User: How can a small helical binder cover a site where exposed hydrophobic side chains lie among acidic, basic and polar ones? The target is an ABM domain-containing protein from Pseudomonadota.

Target sequence: MHNEITCVFSLEVQPGKFDEFKQLVAQIVPLAGAEPGTIMYEYSASHDGNTAHIVERYRDSRAIVEHVEQTFGPYAERFLSLVKVKGLVVYGNPDTGARQKLNAFAPIYLSQFDGFKRWD

Starting minibinder, 71 residues: GPTNAELLIRAYAEGLAQRDSKIALEKVRKTVEFLRENLDEDDKEDVFYLDLLERSMAALEELVAEEEAAQ

The predicted pose of the binder on its target:
């Protein structure tokens, strides 16, 4: 649990692109679901489709690197053409390898100091 | 030629594939230099992407320094 990392992306969907964005996400999500280190990978959107968040949870830093390189990387150019990344907040203590990937989006890094997670 | 947004997107995609922090930093620096020279200050997209990329560059500079100090 001390190694787990949560990432929350705040996205602005480009005008008129929400349906195309959903179609792309439908290709990515099953691939992320096959990753043994990816615990949570959920997209949520406003009713008008203009705002979206991703909530991601990884077992450790290696899982982030593997997700970014193996799953997200091949889709990155198309993904970023459909949305602006307005923010990234990272909860946990990612190592230098994971931070090298996450720094692309200029995140706020926050270390957990209290709280708990319940099993599903 | 490509728009400033297209250049940023390509830089992010290439950076995500790059494992070497120094090489990733150099690619981001070149993109920042180009955007600074070609910035349309009245274009909110240009201003947004340059700000994001400069903050990303600063984070990568800190990471590279940290990695060098650890050797």

Model: It has to bury the greasy surface while leaving polar groups either in water or with a partner. Every binding effect here is estimated from modeled structures, and none has been tested experimentally. Each round changes the baseline, the best design so far.

User: What does E66W do in the binder's third helix?

Model: Computed binding goes down. Glu66 forms a salt bridge with target Arg99, whereas tryptophan lies against target Thr96. This round alone cannot separate the lost charge from the added bulk. Glu66 stays.

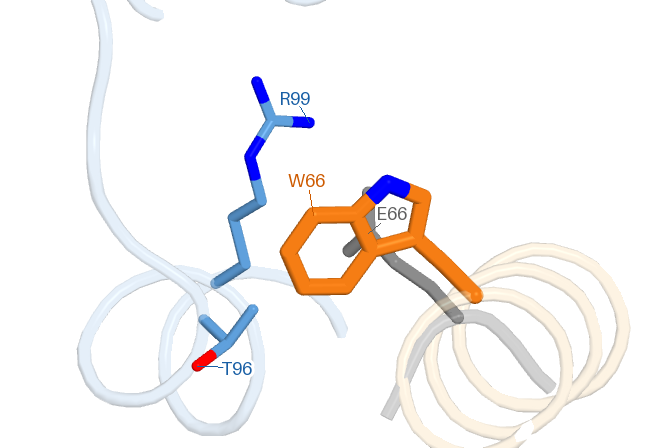
E66W beside target Thr96 and Arg99, with the old side chain gray, the new one orange and target residues blue. Throughout, dashed lines are the polar contacts of just the one model drawn; a bond that most other predictions lack is treated as absent in the text.

User: And I9Q, in the first helix?

Model: It is predicted to bind more weakly, so Ile9 remains. Isoleucine rests against target Glu77, Leu80 and Ser81. Glutamine loses Glu77, and its amide probably suits the leucine surface less well, although binder Tyr12 gains contact with target Phe105.

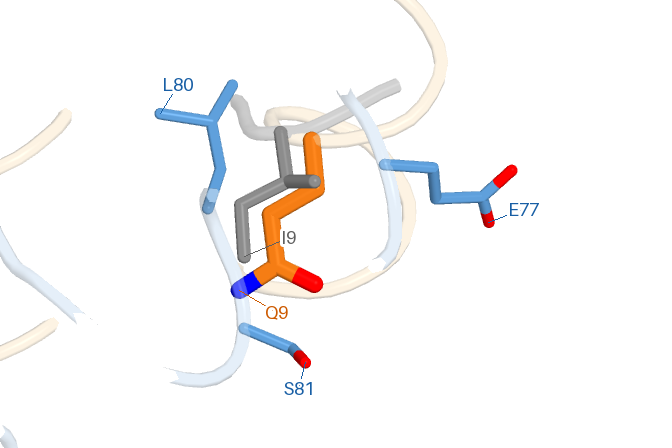
I9Q with target Glu77, Leu80 and Ser81.

User: What about F48D, in the third helix?

Model: Computed binding goes down sharply, and the swap is dropped. Phe48 lies against target Lys84 and Lys86, whose long side chains offer hydrocarbon as well as charge. Aspartate might seem a natural partner, but it cannot be placed reliably, so the cause is uncertain.

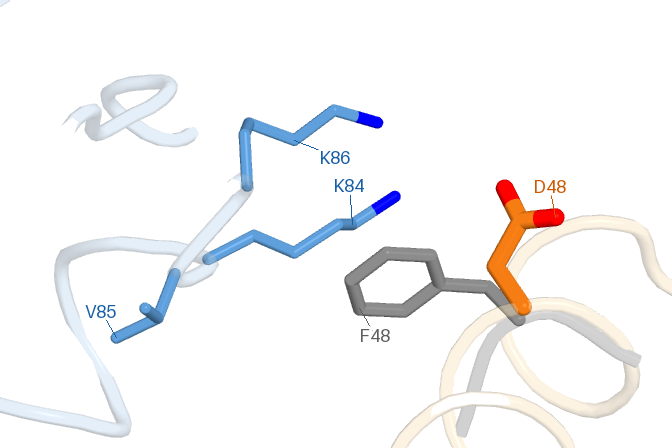
F48D with target Lys84, Val85 and Lys86.

User: How does Q18V fare, in the loop after the first helix?

Model: This variant is predicted to bind more tightly and becomes the baseline. Both residues make backbone hydrogen bonds to target Gln100 and Lys101. Elsewhere, binder Arg10, Tyr12 and Ala13 gain contacts with target Glu77, Phe105 and Ala76, respectively, so branched valine may help seat the preceding helix.

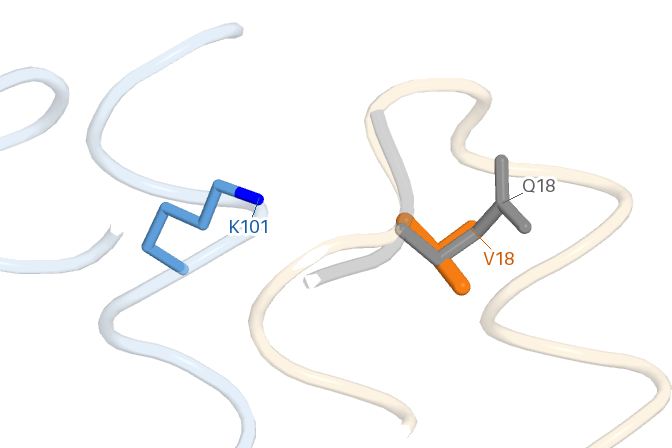
Q18V beside target Lys101.

User: And S21Q, in the second helix?

Model: Predicted binding weakens, so Ser21 stays. Serine only grazes target Gln100, while the longer glutamine settles against it. That added contact doesn't explain the loss.

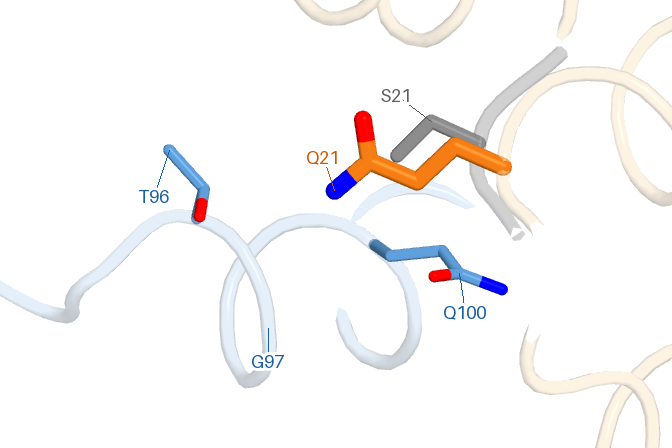
S21Q with target Thr96, Gly97 and Gln100.

User: What happens with L60Y, in the third helix?

Model: Computed binding goes up, and Tyr60 is kept. Leucine contacts target Asn103. Tyrosine holds that contact, extends over target Gln100 and Ala104, and hydrogen-bonds to their backbones. A ring tipped with a hydroxyl seems suited to covering this helix while satisfying its polar groups.

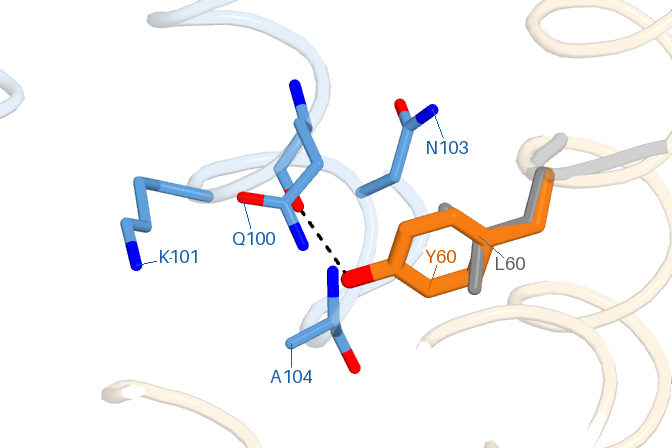
L60Y with target Gln100, Lys101, Asn103 and Ala104.

User: And E45D, earlier in that helix?

Model: The design is predicted to bind more tightly, so Asp45 joins the baseline. Either acid forms a salt bridge with target Lys84. The shorter chain may lose less freedom on pairing, but the contacts don't establish a reason.

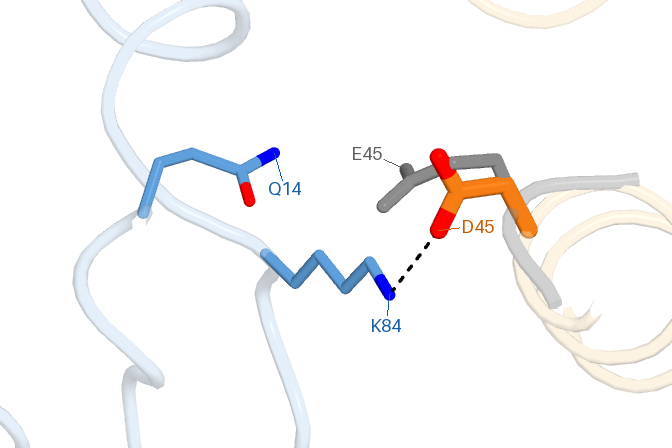
E45D with target Gln14 and Lys84.

User: What about A13K with G15V, both in the first helix?

Model: Computed binding is about level, and neither is kept. Lys13 replaces alanine's packing against target Ala76 and Glu77 with a salt bridge to Glu77, while binder Arg10 loses its own bridge there. Val15 brushes target Gln100 and Ala104, where glycine has no lasting contact. Gains and losses may cancel.

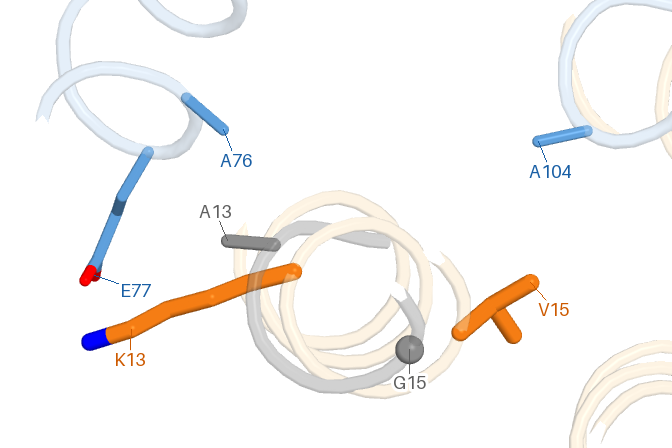
A13K and G15V with target Ala76, Glu77 and Ala104.

User: And G15A alone?

Model: It is predicted to bind more weakly and is set aside. Alanine merely skims target Gln100. Some contacts form elsewhere, but binder Arg10 loses its bridge to target Glu77, and binder Tyr12 its hydrogen bond to the target's Ala104 backbone. The methyl group may shift the helix.

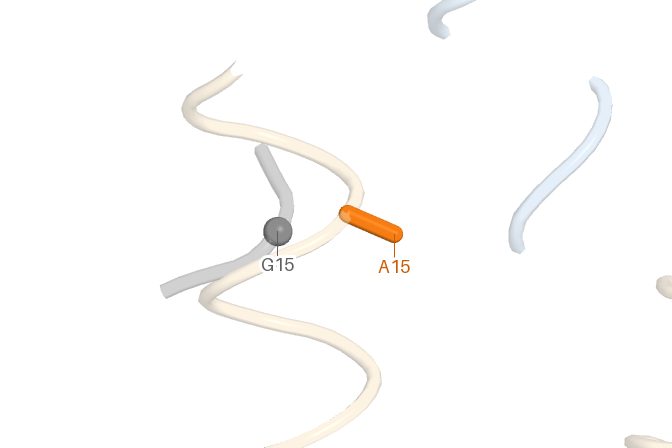
G15A, with no target residue near enough to draw.

User: What does E66M do?

Model: Predicted binding hardly changes, so the baseline stands. Methionine gives up the bridge to target Arg99 and finds no stable partner, and binder Tyr12 loses its bond to target Ala104. The bridge appears dispensable, which suggests tryptophan's penalty involves more than lost charge.

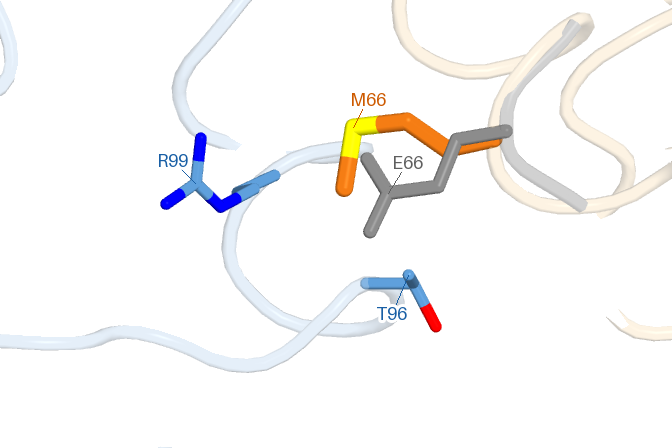
E66M with target Thr96 and Arg99.

User: How about Y12I together with G15A?

Model: Computed binding goes up, and both carry forward. Ile12 retains tyrosine's contacts with target Leu80 and Phe105 but releases Ala104. Ala15 gains a backbone hydrogen bond to target Gln100, and binder Leu16 reaches target Lys101 and Ala104, though binder Arg10 loses its bridge. Since G15A alone is unfavorable, the smaller residue at 12 may let the alanine-bearing helix settle differently. Y12I by itself is untested.

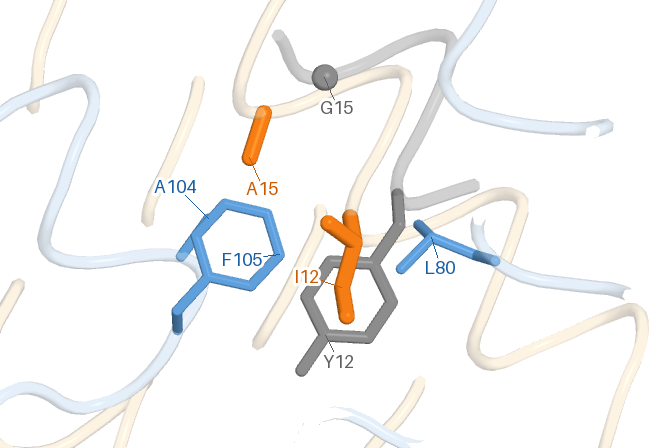
Y12I and G15A with target Leu80, Ala104 and Phe105.

User: And L8A, in the same helix?

Model: Tighter binding is predicted, and Ala8 enters the baseline. Neither residue has a persistent target contact, and binder Ile9 loses touch with target Ser81. The contacts leave this gain unexplained.

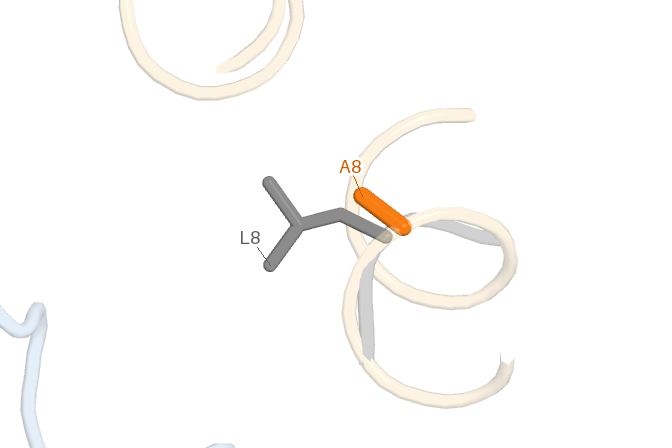
L8A, with no target residue close enough to show.

User: What about A17Q with E66Q?

Model: Computed binding holds roughly steady, and neither is adopted. At the end of the first helix, Ala17 grazes target Lys101, and glutamine adds only glancing contacts with target Glu69, Gly73 and Pro74. Gln66 reduces the bridge with target Arg99 to a light touch.

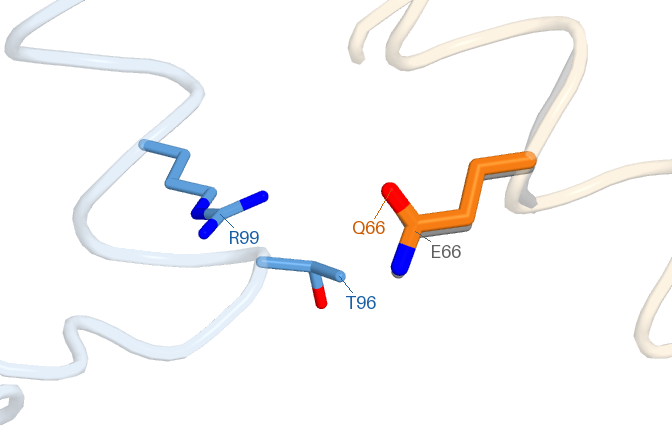
E66Q with target Thr96 and Arg99.

User: And L52M, in the third helix?

Model: The prediction is essentially unchanged, so Leu52 stays. Both side chains lean on target Phe105, whose ring apparently accepts either hydrophobic shape.

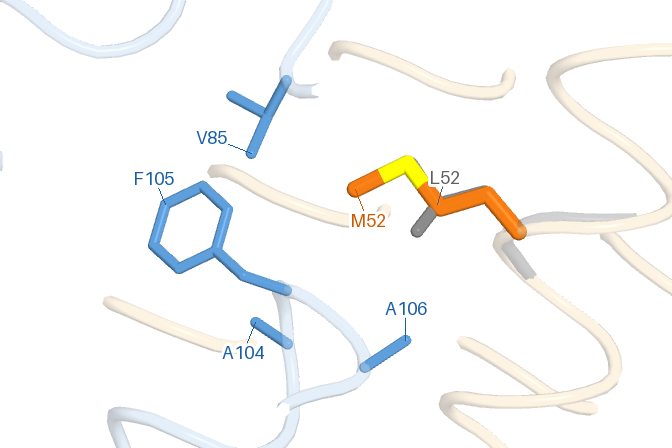
L52M with target Val85, Ala104, Phe105 and Ala106.

User: How does I9V compare?

Model: It is predicted to bind about equally well, and Ile9 remains. Valine preserves the contacts with target Glu77 and Leu80. Taken with glutamine's result, this suggests that a branched, nonpolar side chain matters more than exact length.

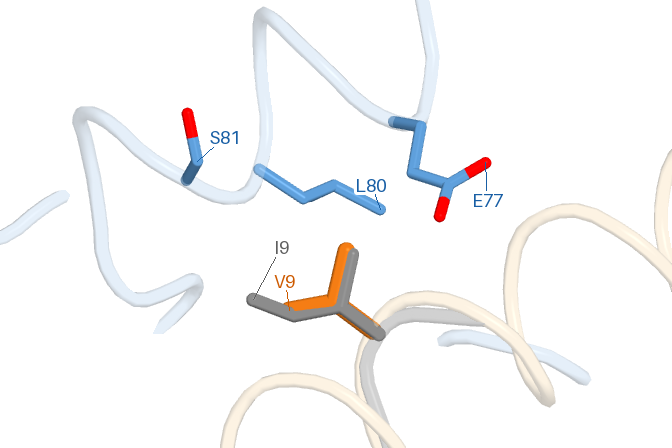
I9V with target Glu77, Leu80 and Ser81.

User: What about F48E with E66Y?

Model: Computed binding stays about the same, as does the baseline sequence. Glu48 replaces ring packing with salt bridges to target Lys84 and Lys86, while Tyr66 trades the bridge to target Arg99 for contact with Thr96. Glutamate may have the reach that aspartate lacks, though the paired swaps could mask each other.

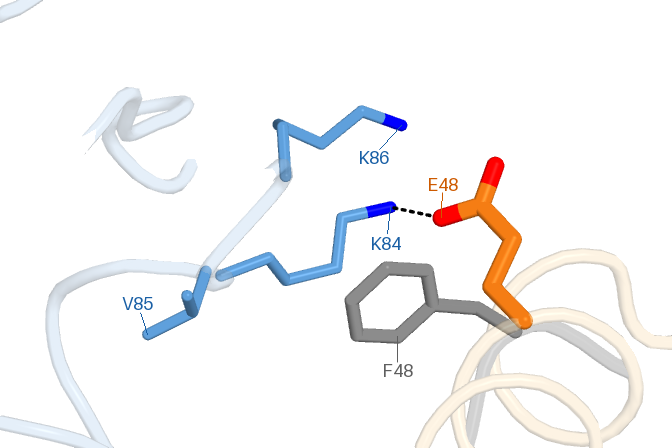
F48E with target Lys84, Val85 and Lys86.

User: And R19K, in the loop?

Model: There is little change in predicted binding, and Arg19 is retained. Lysine loses arginine's packing against target Glu69 but keeps the salt bridge, so positive charge may suffice.

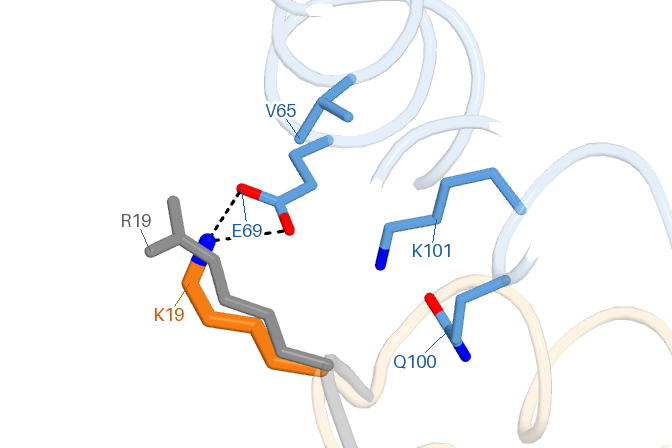
R19K with target Val65, Glu69, Gln100 and Lys101.

User: What does L16I do, in the first helix?

Model: Computed binding is similar, so Leu16 stays. Isoleucine stops packing against target Lys101 and Ala104 but keeps the backbone hydrogen bond to Lys101. It also still meets target Val68, Phe72 and Phe105, and covering that hydrophobic cluster is plausibly the main job here.

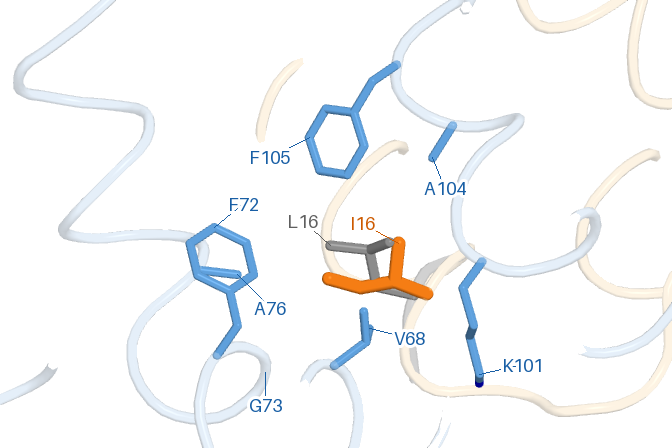
L16I with target Val68, Phe72, Gly73, Ala76, Lys101, Ala104 and Phe105.

User: Which design comes out best overall?

Model: The one carrying L8A, Y12I, G15A, Q18V, E45D and L60Y. It is predicted to bind far more tightly than the start, with a confidently modeled interface.

Final sequence: GPTNAELAIRAIAEALAVRDSKIALEKVRKTVEFLRENLDEDDKDDVFYLDLLERSMAAYEELVAEEEAAQ

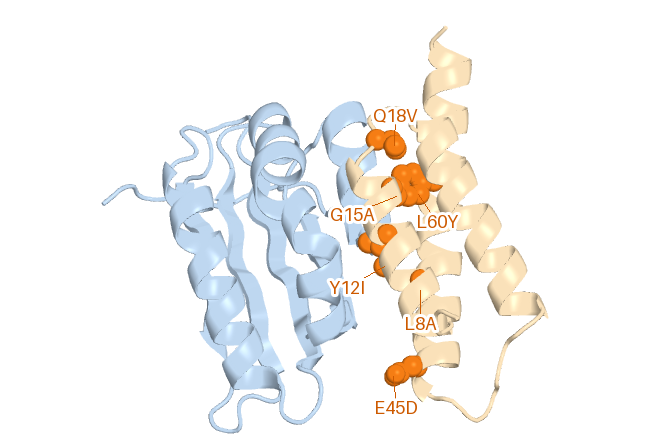
The whole final complex, with the target pale blue, the binder pale orange and side chains that differ from the start as orange spheres.

User: So what does this target want from a binder?

Model: The predictions favor aliphatic side chains at binder positions 9, 12, 16 and 52, covering target Val68, Phe72, Leu80 and Phe105, with some tolerance for similar shapes. Along the target's Gln100 to Ala104 stretch, they favor tyrosine at binder position 60 and backbone hydrogen bonds from binder Ala15, Leu16 and Val18. Alanine is also preferred at 8, for unclear reasons.

At the charged edges, they favor binder Asp45 facing target Lys84, accept either arginine or lysine at 19 facing target Glu69, and suit phenylalanine, or possibly glutamate, at 48 across the target's lysines. The salt bridge from position 66 looks optional. They argue against aspartate at 48 above all, and against glutamine at 9 or 21, tryptophan at 66, and alanine at 15 while tyrosine occupies 12.